The binder covers a patch of helices and loops on a C_GCAxxG_C_C family protein from Bacteroidota. Leucine, isoleucine and proline give this surface some nonpolar ground, set among arginine, lysine and glutamate side chains and exposed backbone.

Target sequence: MVLPQDFSVEDRKRMAADLFRKGYNCCQSVLLTFADVLELNKLATAKVLSVIGSGFGGGMARMREVCGSFSAAVCLSGFISPADNPDVKDARKNNYALVQELAETFKERNGGSIICRELLGLDRRVKEGPTPSTRTEEFYRKRPCISIISETAGIVAERFIELSKEKEVPQNEYYFF

Starting design, a 72-residue minibinder: SIEALKAETDYLLVLKDQLFAAFEASQKDGSFSKKEKRELYAAYSAAIMKVFQRLNALDDLINGGNGSDAGD

Modelled complex:
């Protein structure tokens, strides 16, 4: 995995928060943070990522189920530890192990849950309509979503950095072409 | 009262900022081990999320009950 120049965890956390402030949902914000990495490696486009992430805001379209930021990390795990070919031995097991590790790190950094309603302190399933919350400065200040989005982008950025180190072989030969 | 709910909101917004500042300072403090930093991360995250949960509940009470920014 080739990374853009000056790739850092702190910059990626800031980029994800900025995307959310532009009006993207929590899933799209995390996915699009890594669009440049995926485009550089010819794996996906920003357009496809934005489309795929459309329904995951508000814990899957405001159903307050799995956090959209965590769902984005799950999607991105498929580029970090692919399991796209069922004939590759252990690929699915390795991806599931990565996703379980991401979940534990996510819980550690975001207050112990991957579920939107639990993260927001909603103690019951309230039927919510499809109308998104209005994006005001008070919305951003009073909700944990920007913090969760940033933390999730940081977790994913750490994994991309680790992945890039596994591909670096110290030598003067031109095997990357 | 709405005024009391708004006062608690303002207090919690200040507390949230203080908790984030303390959290960031704890992670930059070289005197903590990796294990200690991980434990502090989890503890601060839990506290910050409880503050956000209360802020969200207060927002619902203020804006869901009256539907007016004028503050009845």
């Amino acid at each position: 995995m080739v990374l853009p120049q000056d790739f850092s965890v702190e910059d990626r956390k800031r980029m994800a928060a900025d995307l959310f402030r532009k009006g993207y949902n929590c899933c799209q914000s995390v996915l699009l943070t890594f669009a440049d990495v995926l485009e550089l490696n010819k794996l996906a486009t920003a357009k496809v990522l934005s489309v795929i992430g459309s329904g995951f805001g508000g814990g899957m379209a405001r159903m307050r189920e799995v956090c959209g930021s965590f769902s984005a990390a799950v999607c991105l795990s498929g580029f970090i530890s692919p399991a796209d070919n069922p004939d590759v031995k252990d690929a699915r097991k390795n991806n599931y192990a990565l996703v379980q590790e991401l979940a534990e790190t996510f819980k550690e950094r975001n207050g112990g849950s991957i579920i939107c309603r639990e993260l927001l302190g909603l103690d019951r399933r309230v039927k919510e309509g499809p109308t998104p919350s209005t994006r005001t400065e008070e919305f951003y200040r009073k909700r944990p979503c920007i913090s969760i989005i940033s933390e999730t982008a940081g977790i994913v950025a750490e994994r991309f950095i680790e992945l890039s180190k596994e591909k670096e072989v110290p030598q003067n030969e031109y095997y990357f072409f | 009262s709405i005024e009391a709910l708004k006062a608690e909101t303002d207090y919690l917004l200040v507390l949230k900022d203080q908790l984030f500042a303390a959290f960031e300072a704890s992670q930059k403090d070289g005197s903590f081990s990796k294990k200690e930093k991980r434990e502090l991360y989890a503890a601060y995250s839990a506290a910050i999320m409880k503050v956000f949960q209360r802020l969200n509940a207060l927002d619902d009470l203020i804006n869901g009950g009256n539907g007016s920014d004028a503050g009845d």

All structures and outcomes here are computed predictions, untested by experiment. Each trial modifies the current lead, initially the starting design, and is compared with it. Replacements always refer to the binder.

Trial 1 makes F52M and D59W in helix 2. F52 rests on target K142, R143 and P144, and D59 forms a salt bridge with that lysine. With these replacements, predicted binding comes out far weaker than for the current lead. The variant cannot be placed reliably, so the lost ring, the lost charge or the added bulk could each be responsible.

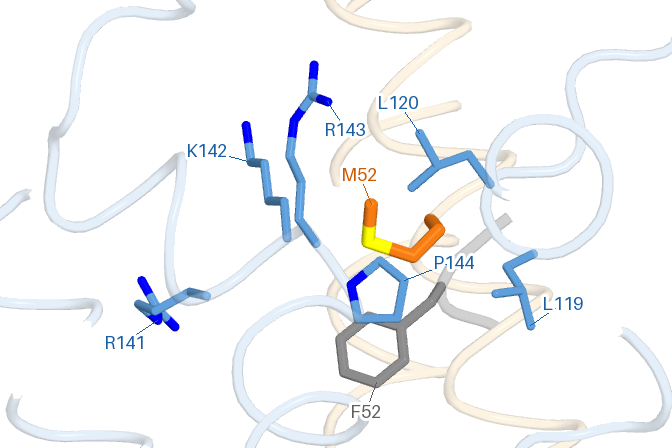
F52M, overlaid on the earlier pose near target K142, R143 and P144, with the old side chain gray, the new one orange and target residues blue. In every panel, a dashed line is a polar contact in that particular model; the text goes by what most predictions agree on, which may be fewer bonds.

Trial 2 combines Y41R, Q53Y and N56F in helix 2. All three old residues hydrogen-bond to the target: Y41 to E151, Q53 to the E118 backbone and N56 to R143. The combination strongly disfavors binding in the model. No dependable complex emerges, and the cost cannot be assigned to any one replacement.

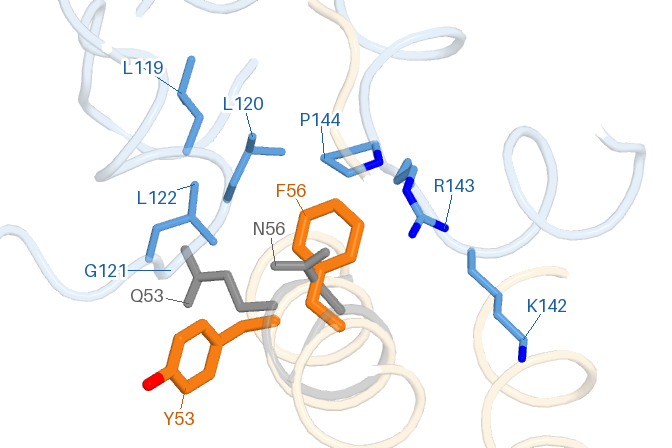
Q53Y and N56F beside target L120, G121 and R143.

Trial 3 pairs Y41K with N56I. Y41 lies against target R109 while bonding to E151, and N56 bonds to target R143. The variant is predicted to perform far better than the current lead, and both replacements carry forward. K41 makes a salt bridge with target E151, though close to the like-charged R109. I56 nestles against target L120 and R143, and binder K16 gains a hydrogen bond to the target R141 backbone. Nonpolar contact with the leucine plausibly helps, but neither replacement is tested alone.

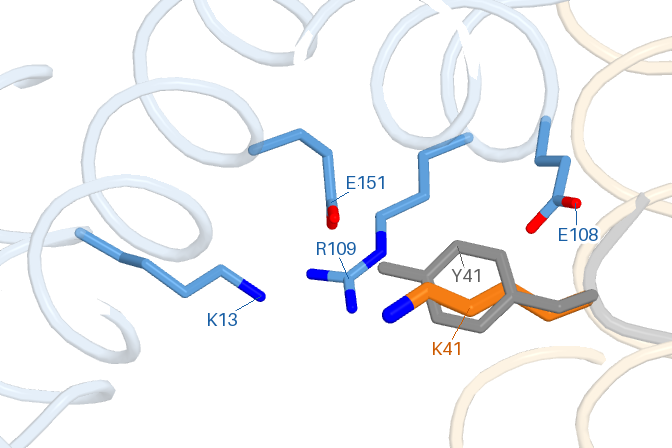
Y41K among target K13, E108, R109 and E151.

Trial 4 makes T9W in helix 1, where threonine only grazes target K142. T9W seems to diminish predicted affinity sharply. The tryptophan reaches target E138 and K142, but binder K16 loses its backbone bond, and binder I56 and D59 lose contacts with target R143. The large ring probably unsettles neighboring interactions worth more than its own.

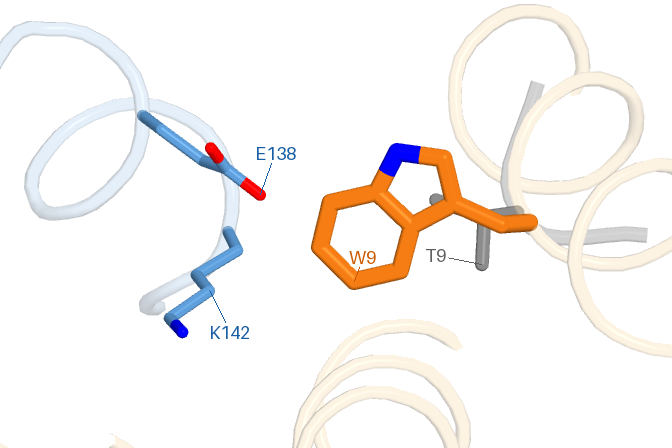
T9W beside target E138 and K142.

Trial 5 joins M49N in helix 2 to A70L in the tail loop. M49 sits against target L119, P144 and I148, while A70 brushes target R64, L120 and R143. The computed outcome, relative to the current lead, is a loss. N49 touches target G111 and bonds to the L119 backbone, while L70 meets target L122, E128 and S133. Giving up methionine's nonpolar packing may outweigh whatever the tail adds.

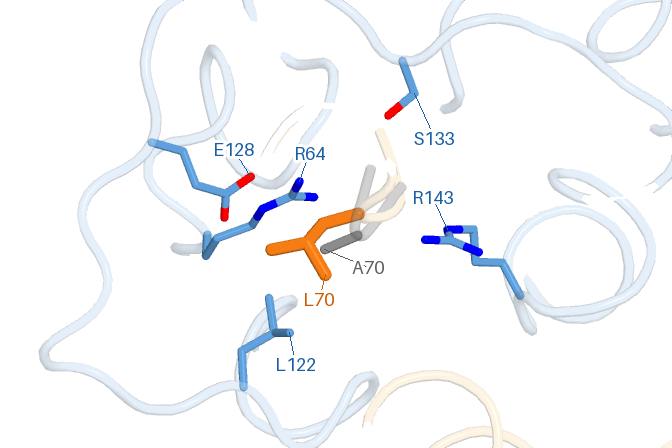
A70L near target R64, L122, E128 and S133.

Trial 6 makes F23R in helix 1, where phenylalanine has no lasting contact with the target. This variant is expected to bind more tightly than the current lead, and F23R is kept. R23 forms a salt bridge with target E151, and binder M49 adds a contact with target N110. The likely benefit is that a long, positive side chain brings an idle position within reach of an acidic partner.

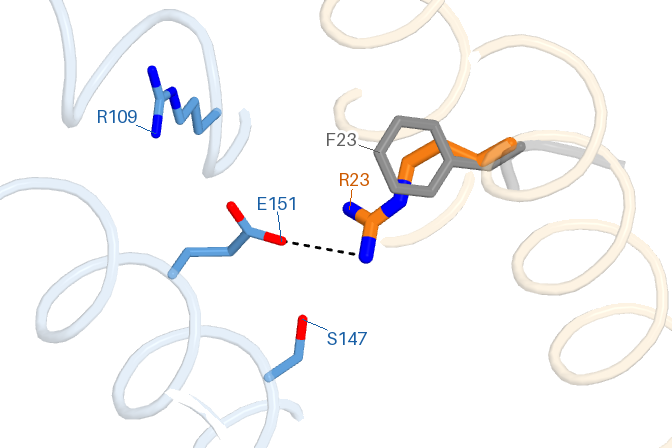
F23R with target R109, S147 and E151.

Trial 7 makes L55F in helix 2 and N66E in the tail. L55 lightly touches target K142, and N66 has no regular partner. With this pair, modelled binding comes out much weaker than for the current lead. The binder's placement is too uncertain for contacts to explain why.

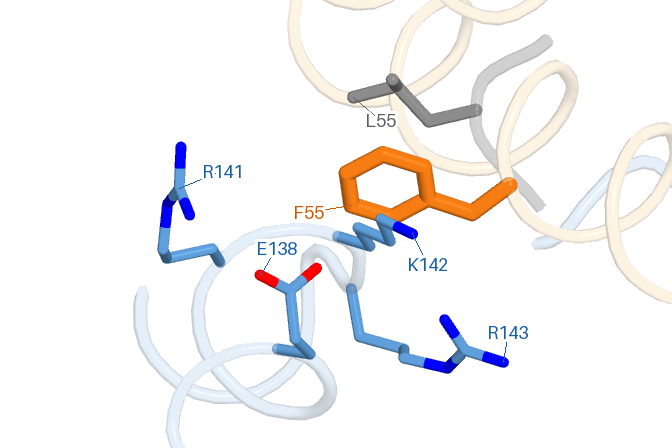
L55F, overlaid on the earlier pose near target E138 and K142.

Trial 8 combines R38K, F52I and Q53Y in helix 2. R38 grazes target E108, and F52 covers target K142 through P144. Q53 bonds to the backbone of target E118 and L119 and lies against L120 and G121. These replacements are predicted to disfavor binding heavily. The binder adopts a different pose, with I52 on target M15, Y53 on target K22 and Y24, and K38 unengaged. Removing the ring and the backbone bonds together may leave too little to hold the original site.

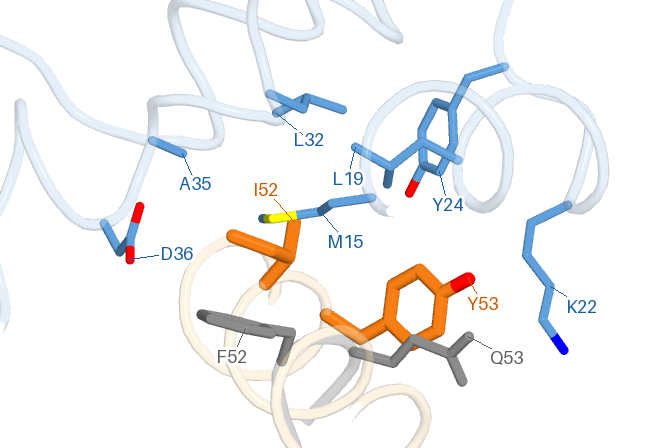
F52I and Q53Y near target M15, K22 and Y24, with the old binder overlaid on the new pose.

Trial 9 makes K41Y in helix 2, with N66H and D72E in the tail. K41 pairs with target E151 but sits near the target's positive K13 and R109. N66 is unengaged, and D72 has salt bridges to target R62 and R135 and a backbone bond to G58. In the prediction, this variant performs better than the current lead, and all three replacements carry forward. Y41 lies against target R109 and hydrogen-bonds to E151, and binder A42 now touches target E108. Neither H66 nor E72 holds a steady contact, and several backbone bonds from the tail disappear. Relief of charge repulsion at position 41 is a plausible cause, though it is not isolated.

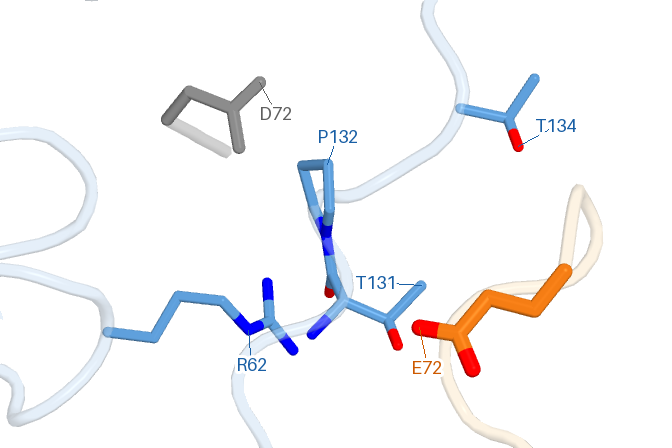
D72E near target R62 and T134, with the old binder overlaid on the new pose.

Trial 10 puts A42Y and Q53Y into helix 2. A42 touches target E108, and Q53 bonds to the backbone of target E118 and L119. The pair seems to diminish computed affinity greatly. No trustworthy pose results, but crowding by either ring or loss of the glutamine's bonds could contribute.

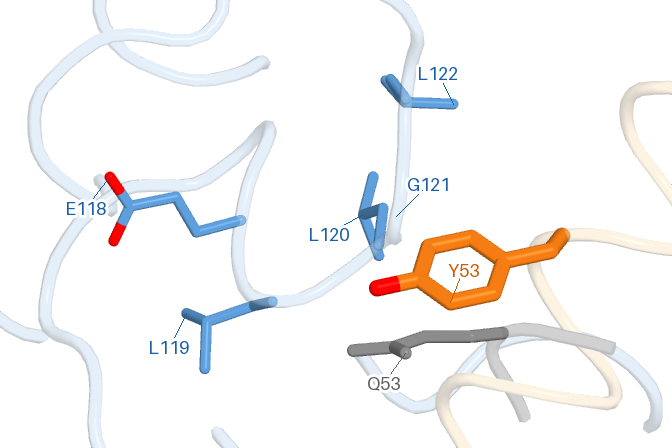
Q53Y, overlaid on the earlier pose beside target E118 through L122.

Trial 11 pairs S45R in helix 2 with E72L in the tail. S45 bonds to the target R109 backbone, while E72 has no steady partner. The predicted outcome against the current lead is a large loss. R45 keeps that bond and adds others to target N110 and S147, and L72 meets target F20 and R135. However, binder K16, M49 and D59 each lose a contact. The new interactions may come at the expense of a better overall fit.

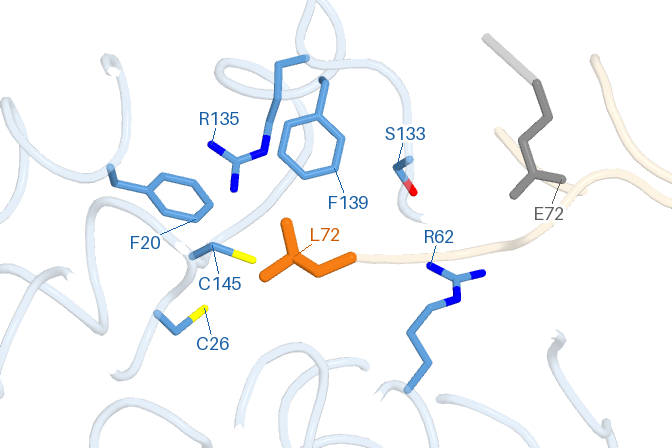
E72L near target F20 and R135, with the old binder overlaid on the new pose.

Trial 12 makes D69H in the tail, where aspartate skims target R62, S133 and R143. The variant is expected to bind about as tightly as the current lead, which stays unchanged. H69 settles against target L122 and E128 and bonds through its backbone to S133, while binder L55 loses touch with target K142. These changes may cancel, or tail contacts may simply count for little.

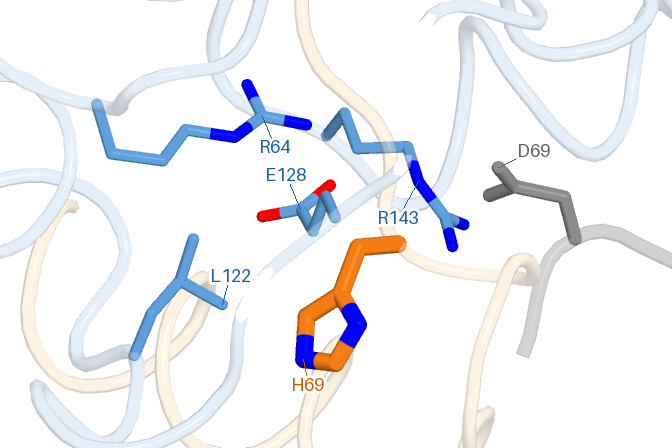
D69H near target L122 and E128, with the old binder overlaid on the new pose.

Trial 13 combines T9D in helix 1 with L55F in helix 2. T9 grazes target K142, and L55 rests on it. With both replaced, predicted binding comes out far weaker than for the current lead. F55 still meets the lysine and D9 has no steady contact, but the binder shifts. Its R38 and A42 lose target E108, and its E24 approaches the like-charged target E10 and E151. That displacement probably accounts for the loss, whichever replacement drives it.

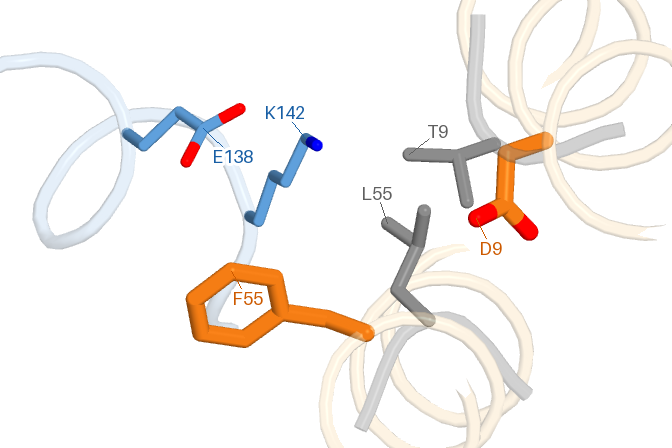
L55F and T9D near target E138 and K142, with the old binder overlaid on the new pose.

Trial 14 makes I56V in helix 2, trimming a side chain that lies against target L120 and R143. The replacement has a roughly neutral influence on modelled binding, and the lead keeps I56. Valine makes only glancing contact with target L120, L122, K142 and R143, suggesting that a branched nonpolar residue need not fit snugly here.

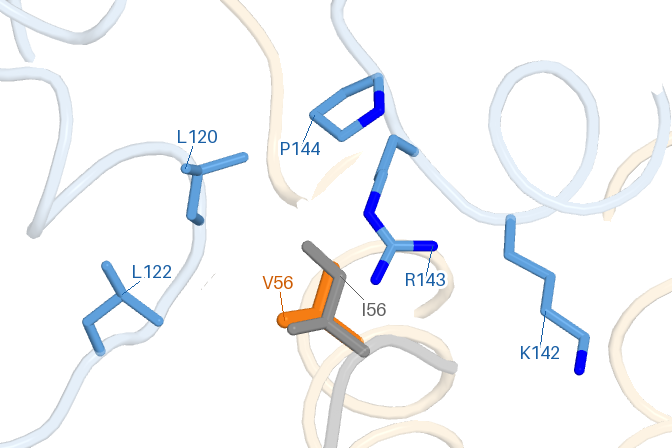
I56V among target L120, L122, K142 and R143.

Trial 15 makes D59E in helix 2, with D69K and E72D in the tail. D59 forms salt bridges with target K142 and R143, D69 skims target R62, S133 and R143, and E72 is unengaged. The set seems to diminish predicted affinity severely. Without a reliable pose the cause stays open: the longer glutamate might misplace its charge, or the lysine might be repelled by the target's arginines.

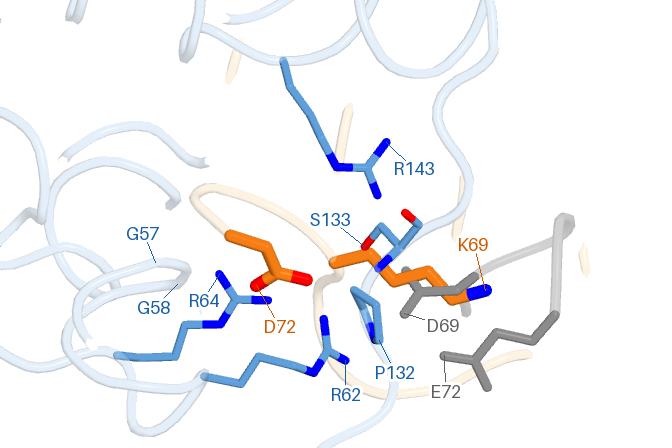
E72D and D69K, overlaid on the earlier pose near target R62, R64 and R143.

Trial 16 makes F52I alone, replacing the helix 2 ring that spans target K142, R143 and P144. The computed outcome, compared with the current lead, is a large loss. I52 still touches target R143 and P144, but both it and binder L55 lose target K142. The shorter, branched side chain apparently cannot cover this stretch as a flat ring does.

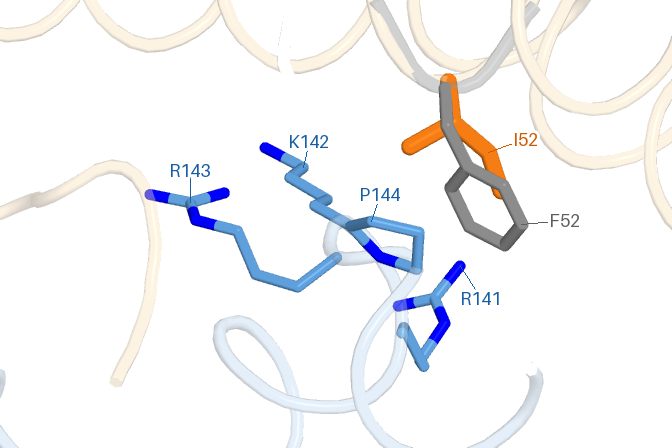
F52I against target R141 through P144.

The best design overall is the variant from trial 9, predicted to bind far better than the start. It carries F23R, N56I, N66H and D72E, with position 41 back at its original tyrosine.

Final sequence: SIEALKAETDYLLVLKDQLFAAREASQKDGSFSKKEKRELYAAYSAAIMKVFQRLIALDDLINGGHGSDAGE

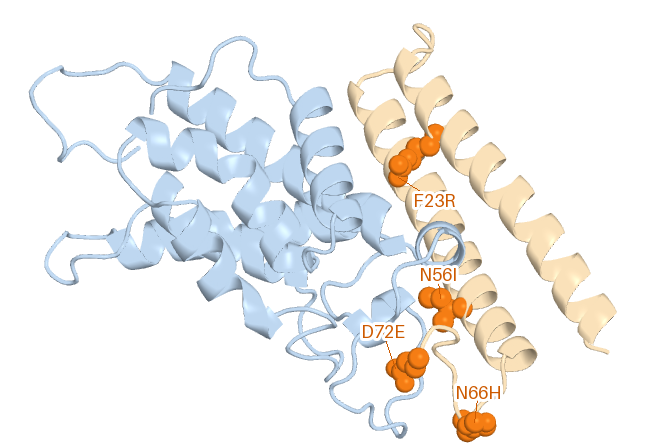
The final complex, with the target pale blue, the binder pale orange and side chains that differ from the start as orange spheres.

The predictions favor a binder whose helix 2 carries most of the interface. Against target K142 through P144, they favor phenylalanine over isoleucine at binder position 52, with a branched nonpolar residue, isoleucine or valine, at 56. The target's E151 suits an arginine at binder position 23 in helix 1, and probably a tyrosine at 41, which offers a hydrogen bond without adding positive charge beside target K13 and R109. The predictions also support keeping binder M49 and L55 for packing, Q53 for backbone hydrogen bonds, D59 for salt bridges, and small residues at 42 and 45, although these positions change only in combinations.

They disfavor tryptophan at binder position 9, and every variant containing Q53Y or L55F fares far worse, always alongside other replacements. Extra contacts from the tail bring no evident predicted benefit, so preserving the fit of the two helices appears to matter more than enlarging the interface.